Student: The target is a tectonin domain-containing protein from Streptomycetaceae, possibly just one domain of it. Its sequence is: MIMDGYSTSPPTTGQSRTFYSPVPGSLADIGAAADGTVWGVNASGKIYRYAGDQNDKNHWSEIPDNLSRIAAGSRTNVWGVNSGGNIYSFSGFDTRASSPWNQITGSLADIGAAADGTVWGVNAAGNIYCYTGDRQD

The starting design is a 77-residue helical minibinder: NIEDLKKFLKGYSSDEQIAILEEILFVLENNMFPLMYILKGLDEDSPEAKSIRKIIDRLAKIDKELEKMLEEVKKSQ

Predicted complex (target, then binder):
């Protein structure tokens, strides 16, 4: 038996409006990590990390480059794929690199990332892969 | 100063220290990402790019020190 502690205005069954608060922006994919980190990509492939702060007009920080799918396992374990299936891992704030993304060998259609650093993916054919560190397959 | 921050944090529980450090890292990185975006749009050899790169490099060092501190607190739980 579920107690509904929320006030519901429209007649929806214990539904999304009561349990969710809207956040500004529009995204095509989103990843949420255990540490509260949130990353997303929009329909144009632009990449964002949630910046929070209700006093700021820009709730999202834009990250360079483009991706079509994003996964966030933690603040430091963030991966994505672009529209061509190329795989990227966020490499941080190294200004000597041409990109904040490190390309990983292979081709995937979607990725999942966990807080402990594990990463899994599926390719366009539905084949399943687990990232095994420096072995780039 | 990292050592002063450590002394300040010792007045809080481990859970509070984690929350404080995560918020500091969150805010620091929110300032670093816009600088990275600006840098990407500048000529690599321009004085502006060189100045922004130095700022990001200093912030990145602080970010790494805070990350290490956060991991130490998490391990002590």
């Amino acid at each position: 038996m579920i107690m509904d502690g929320y006030s519901t205005s429209p007649p929806t069954t214990g539904q999304s409006r009561t349990f969710y608060s809207p956040v500004p922006g529009s995204l095509a994919d989103i990843g949420a990590a255990a540490d509260g980190t949130v990353w997303g990509v929009n329909a144009s492939g632009k990449i964002y990390r949630y910046a929070g702060d209700q006093n700021d007009k820009n709730h999202w920080s834009e990250i360079p480059d483009n991706l079509s799918r994003i996964a966030a396992g933690s603040r430091t374990n963030v991966w994505g794929v672009n529209s061509g299936g190329n795989i990227y891992s966020f490499s941080g704030f190294d200004t000597r690199a041409s990109s904040p993304w490190n390309q990983i060998t292979g081709s995937l259609a979607d990725i999942g990332a966990a807080a402990d650093g594990t990463v899994w993916g599926v390719n366009a054919a539905g084949n399943i892969y687990c990232y095994t560190g420096d072995r780039q397959d | 100063n990292i050592e002063d921050l450590k002394k300040f944090l010792k007045g809080y529980s481990s859970d509070e220290q984690i929350a404080i450090l995560e918020e500091i890292l969150f805010v620091l990185e929110n300032n670093m990402f816009p600088l990275m975006y600006i840098l990407k749009g500048l000529d690599e050899d321009s004085p502006e790019a060189k100045s922004i790169r130095k700022i990001i490099d200093r912030l990145a060092k602080i970010d790494k020190e805070l990350e290490k501190m956060l991991e130490e607190v998490k391990k002590s739980q």

Where on the target does it sit?

Tutor: On a surface of strands and loops, where the target's hydrophobic Trp39, Ile63, Phe90 and Phe93 lie near its charged Arg49, Glu62 and Arg75. The binder's second helix makes most of the contacts, and its third reaches the target's Thr95 and Arg75. All structures and binding outcomes here are computed, not measured.

Student: What does the swap Glu29Lys do? The binder's Glu29 forms salt bridges with the target's Arg49 and Arg75 and touches its Phe93.

Tutor: It is predicted to be severely damaging, and the variant cannot be placed reliably on the target. A positive side chain between the arginines probably turns attraction into repulsion.

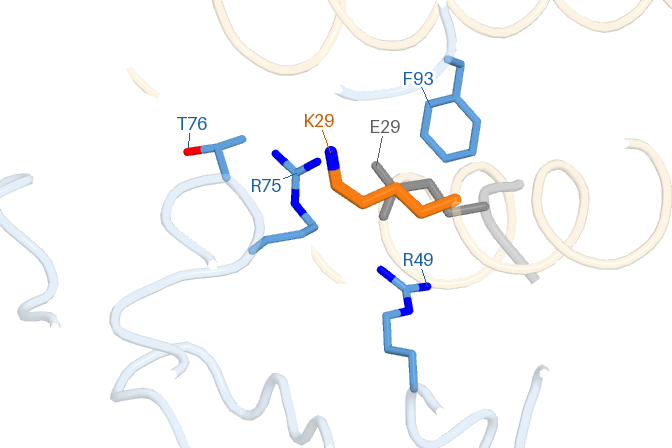
Glu29Lys laid onto the earlier pose, with the old side chain gray, the new one orange and the target's Arg49, Arg75, Thr76 and Phe93 blue. Throughout, dashed lines are the polar contacts of just the one model drawn; the text goes by what most predictions agree on, which may be fewer bonds.

Student: And Ile55Thr? That isoleucine, in the binder's third helix, has no steady contact with the target.

Tutor: This swap is predicted to be advantageous, and the variant becomes the current lead. Threonine makes no steady contact either, so the contacts don't explain the gain.

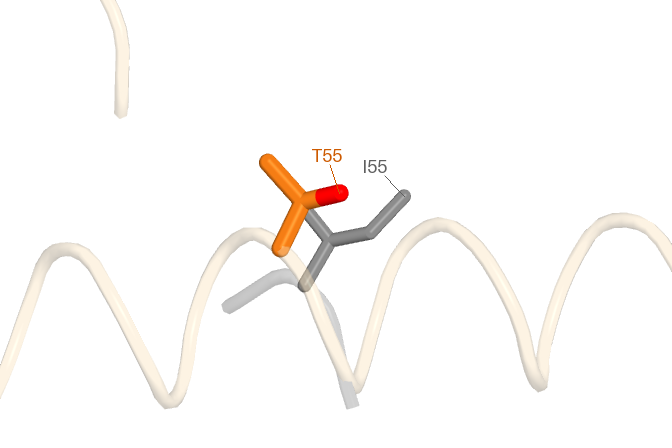
Ile55Thr, with no target residue near enough to draw.

Student: The binder's Phe33, in the second helix, nestles among the target's Trp39, Arg49, Ile63, Phe90 and Phe93. What about Phe33Trp?

Tutor: That is predicted to be damaging. Tryptophan keeps the target's Ile63, Phe90 and Phe93 and reaches Pro64 and Pro100, but loses Trp39 and Arg49. The larger ring apparently cannot settle where phenylalanine does.

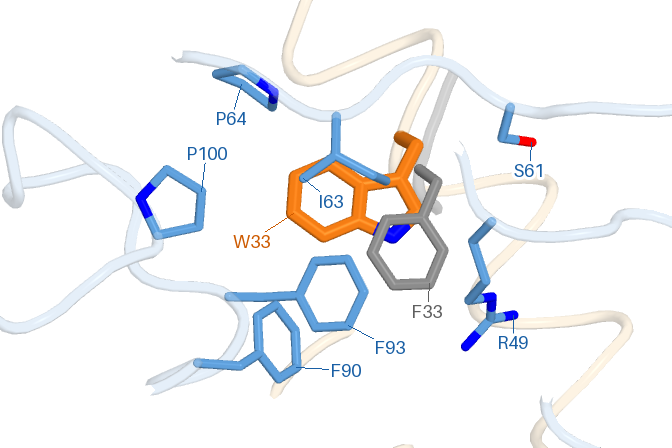
Phe33Trp beside the target's Arg49, Ile63, Pro64, Phe90, Phe93 and Pro100.

Student: How does Glu48Lys fare? The binder's Glu48, in the third helix, makes no lasting target contact.

Tutor: It is predicted to be tolerated, with no real change, so the current lead stays. Lysine also stays clear of the target, which likely explains why reversing this charge matters little.

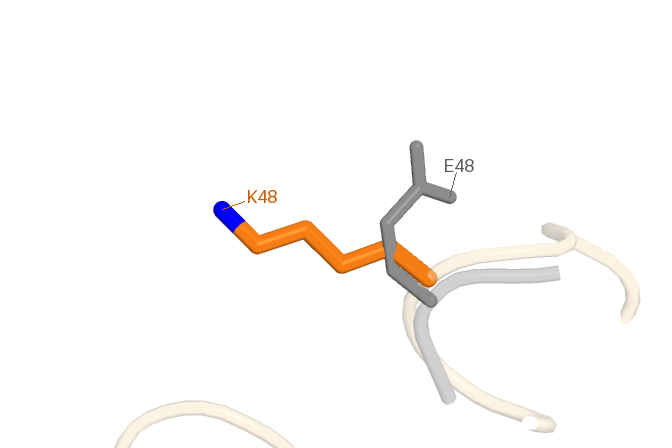
Glu48Lys, with no target residue within drawing range.

Student: What about Phe8Ala, Glu22Asn and Asn31Glu together? The binder's Phe8 and Asn31 have no steady target contacts, while its Glu22 lies near the target's Asp35.

Tutor: The combination is predicted to be advantageous and becomes the current lead, with Thr55 retained. Asn22 grazes the target's Asp35 and Arg75, while Ala8 and Glu31 stay off the interface. Removing a negative charge beside an aspartate may relieve repulsion, but no single swap can take the credit.

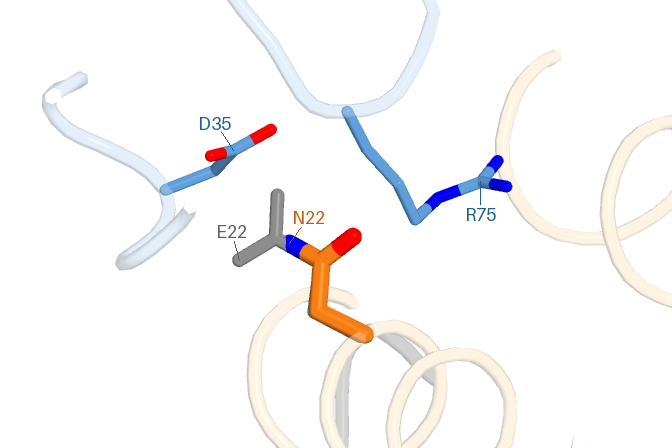
Glu22Asn near the target's Asp35 and Arg75.

Student: Suppose we combine Phe33Asn, Met36Glu and Asp63Tyr. The binder's Phe33 fills that hydrophobic pocket, its Met36 rests on the target's Phe93 and Pro100, and its Asp63 brushes the target's Arg75.

Tutor: This variant is predicted to be heavily damaging, and no dependable binding arrangement emerges. Putting polar and charged groups against a greasy surface is a plausible cause, though the swaps aren't separated here.

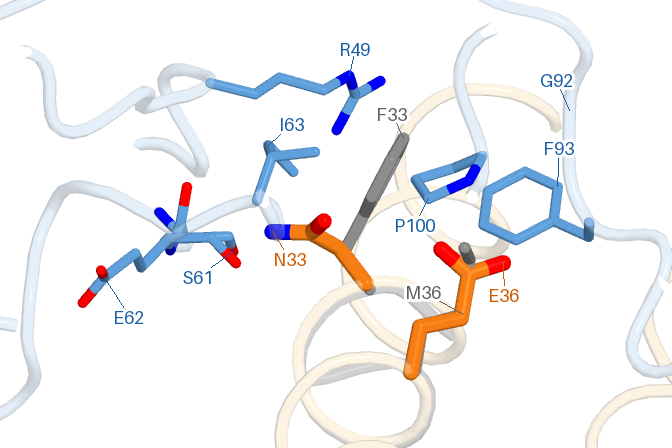
Phe33Asn and Met36Glu laid onto the earlier pose, near the target's Arg49, Ile63, Phe93 and Pro100.

Student: In the binder's second helix, Tyr37 hydrogen-bonds to the target's Glu62 and lies against both it and Pro64. What happens with Tyr37Glu?

Tutor: The swap is predicted to be very damaging. Glu37 loses those contacts and brings its charge close to the target's Glu62. Contacts appear elsewhere, including a hydrogen bond from the binder's Asn30 to the target's Gln54, but they seem not to offset the lost ring and the repulsion.

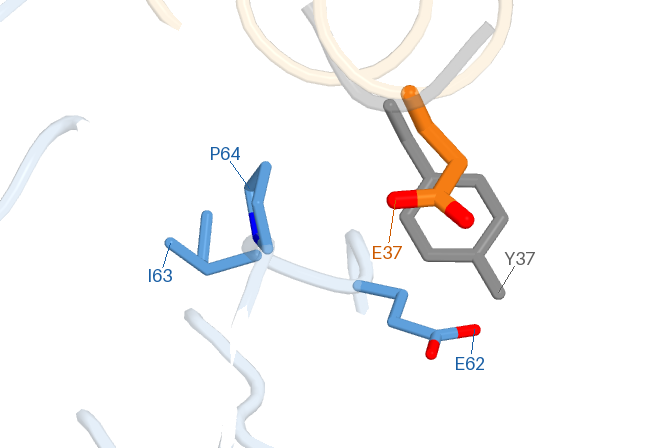
Tyr37Glu beside the target's Glu62, Ile63 and Pro64.

Student: And Pro34Thr? The binder's Pro34, in the same helix, only skims the target's Ser61.

Tutor: It is predicted to be severely damaging. Thr34 has no steady target contact. The binder's Phe26 gains a backbone hydrogen bond to the target's Arg49, but its Tyr37 loses the hydrogen bond to Glu62 and the contact with Pro64. Proline often bends a helix, so it may be shaping this one to position Tyr37.

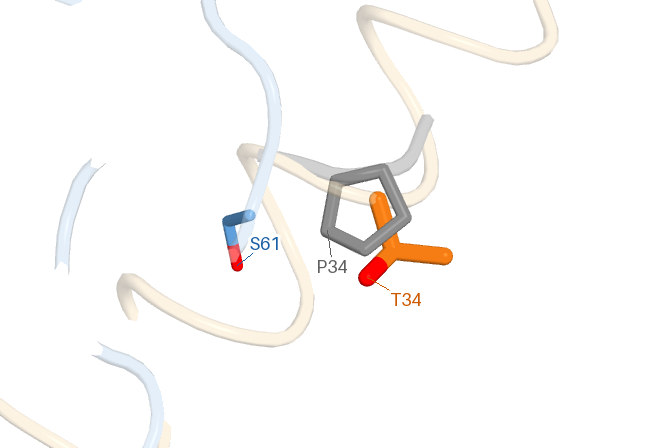
Pro34Thr near the target's Ser61.

Student: What of Phe26Leu, Met32Trp and Arg53Ser? In that order, the old binder residues touch the target's Arg49, Phe93 and Thr95.

Tutor: Together they are predicted to be strongly damaging. Trp32 still meets the target's Phe93, but Leu26 only grazes Arg49 and its surroundings, and Ser53 only brushes Arg96. The binder also loses its Tyr37 contact with Pro64 and its Asp57 hydrogen bond to Thr95. The interface seems to loosen in several places, and blame can't be assigned to one swap.

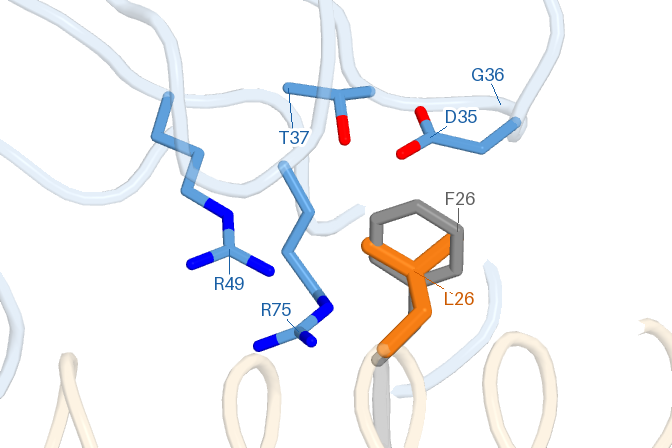
Phe26Leu near the target's Asp35, Gly36, Thr37, Arg49 and Arg75.

Student: How about Asp57Tyr, in the binder's third helix? Asp57 makes that hydrogen bond to the target's Thr95.

Tutor: This is predicted to be damaging. Tyrosine finds no steady contact, so the likely cost is a hydrogen bond lost with nothing in return. A short acceptor seems to suit the threonine better than a bulky ring.

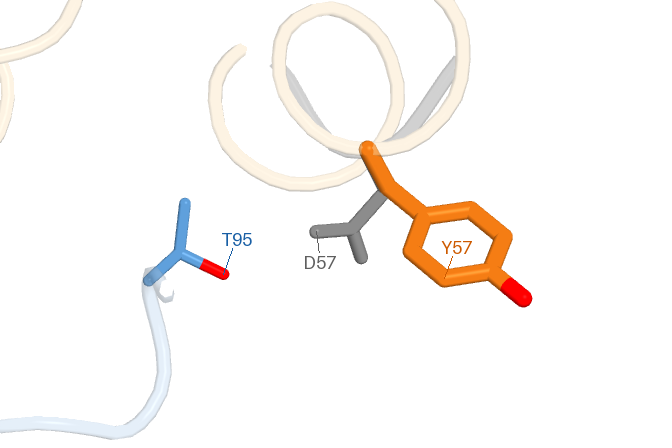
Asp57Tyr beside the target's Thr95.

Student: Consider Tyr37Phe, Arg53Glu and Asp63Asn. The binder's Tyr37 engages the target's Glu62 and Pro64, its Arg53 leans on Thr95, and its Asp63 lightly touches Arg75.

Tutor: The set is predicted to be badly damaging, and the binder shifts on the target. Phe37 and Glu53 have no steady contacts, Asn63 meets the target's Phe93, and the binder's Leu39 leaves Thr95. Losing tyrosine's hydroxyl may contribute, but the other swaps could be responsible too.

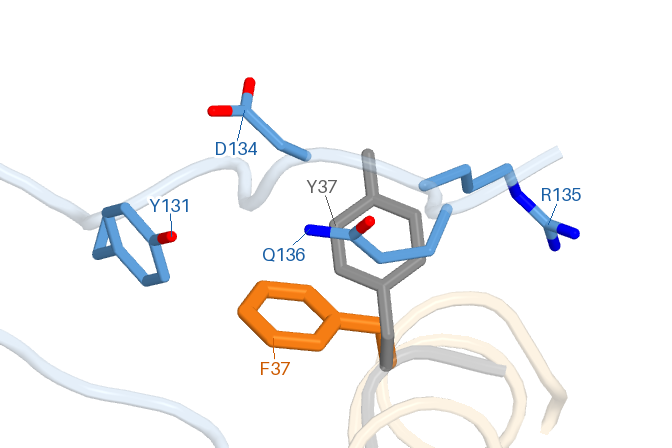
Tyr37Phe with the old binder laid onto the new pose, near the target's Tyr131, Asp134, Arg135 and Gln136.

Student: Back in the pocket lined by the target's Trp39, Arg49, Ile63, Phe90 and Phe93, what does the binder's Phe33Val do?

Tutor: Valine is predicted to be highly damaging. It touches the target's Ser61, Ile63 and Phe93 but misses Trp39, Arg49 and Phe90, while the binder's Phe26 picks up Tyr50. Taken with tryptophan, this suggests the pocket needs a particular size and shape as well as hydrophobicity.

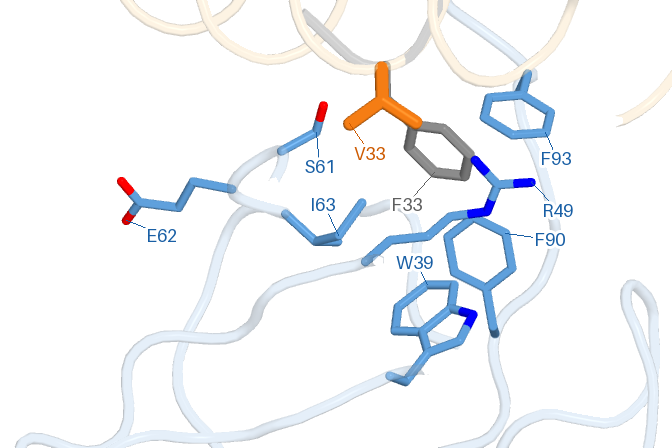
Phe33Val among the target's Trp39, Arg49, Ser61, Ile63, Phe90 and Phe93.

Student: And Leu25Val, Tyr37His and Arg53Gln? The binder's Leu25 lies against the target's Arg75, Tyr37 against Glu62 and Pro64, and Arg53 against Thr95.

Tutor: That combination is predicted to be severely damaging, leaving the binder's position uncertain. Each swap shortens a contacting side chain, which may weaken several footholds together, but their shares are unknown.

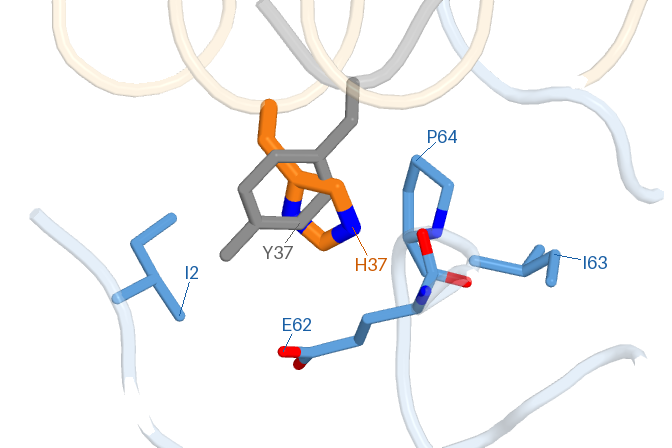
Tyr37His near the target's Ile2, Glu62, Ile63 and Pro64.

Student: What about Met36Leu? The binder's Met36, in the second helix, sits against the target's Phe93 and Pro100.

Tutor: Leucine is predicted to be advantageous, and it joins the earlier retained swaps in the current lead. It keeps both contacts, and the binder's Ile56 now reaches the target's Phe93 too. A branched, less flexible hydrophobic side chain may let the helices fit more snugly around that ring.

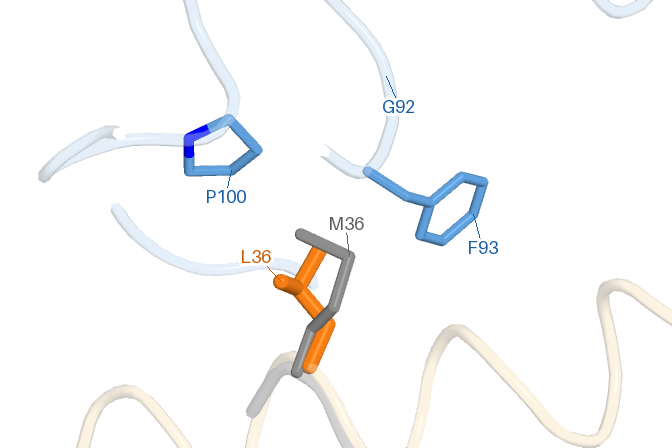
Met36Leu beside the target's Gly92, Phe93 and Pro100.

Student: What does Asp63Tyr do alone? In the current lead, the binder's Asp63 forms a salt bridge with the target's Arg75.

Tutor: It is predicted to be tolerated, about level with the current lead, and isn't carried forward. Tyr63 trades the salt bridge for contact with the target's Phe93. Among other rearrangements, the binder's Asn22 gains a hydrogen bond to Arg75, while its Leu36 loses Phe93 and its Lys40 loses a salt bridge to Asp65. Gains and losses seem to cancel. This also points toward Phe33Asn or Met36Glu as the trouble in the earlier combination.

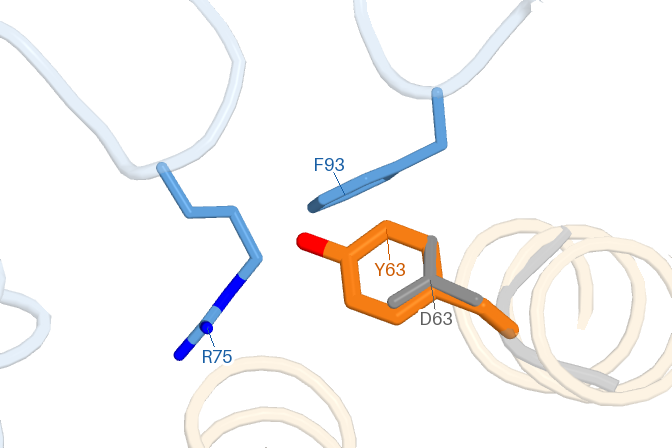
Asp63Tyr near the target's Arg75 and Phe93.

Student: And Asp43Pro? The binder's Asp43 is in a loop, without steady target contact.

Tutor: The swap is predicted to be tolerated, with little difference, and the current lead stands. Pro43 doesn't engage the target either, and the loop can presumably accommodate its rigid backbone.

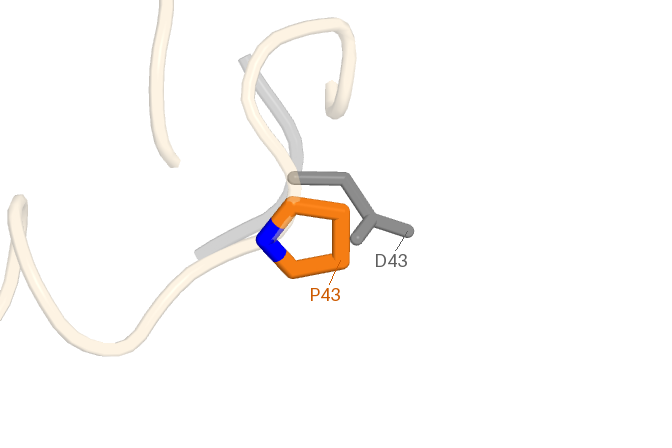
Asp43Pro, with no target residue close enough to show.

Student: Which design comes out best overall?

Tutor: The one carrying Phe8Ala, Glu22Asn, Asn31Glu, Met36Leu and Ile55Thr. It is predicted to be far better than the start, with a confidently modelled interface. Its sequence is: NIEDLKKALKGYSSDEQIAILNEILFVLENEMFPLLYILKGLDEDSPEAKSIRKTIDRLAKIDKELEKMLEEVKKSQ

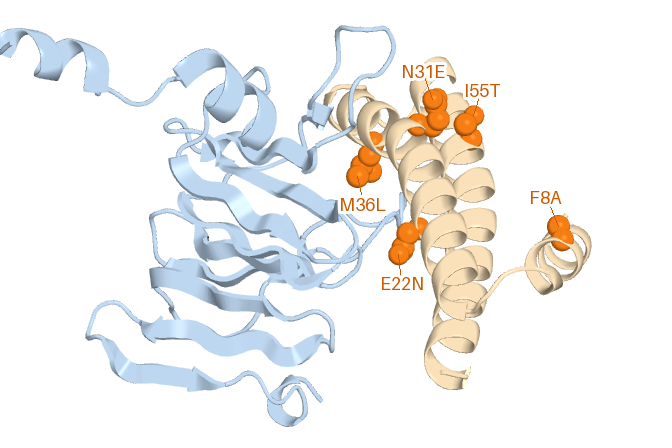
The final complex, with the target pale blue, the binder pale orange and side chains that differ from the start as orange spheres.

Student: So what does this target want from a binder?

Tutor: The predictions favor a hydrophobic center, with phenylalanine at binder position 33 filling the pocket and leucine at 36 against the target's Phe93 and Pro100. Around it, they favor the binder's Glu29 paired with the target's Arg75, Tyr37 engaging Glu62 and Pro64, and Asp57 hydrogen-bonding to Thr95. The binder's Pro34 appears worth keeping for helix shape. Support for its Leu25, Phe26, Met32, Arg53 and a neutral residue at 22 is less direct, since those changed only in combinations. Binder positions 43, 48 and 63 look more forgiving.

The predictions argue against a positive charge facing the target's Arg49 and Arg75, a negative one facing its Glu62, polar groups in the hydrophobic center, and a side chain larger or smaller than phenylalanine at binder position 33.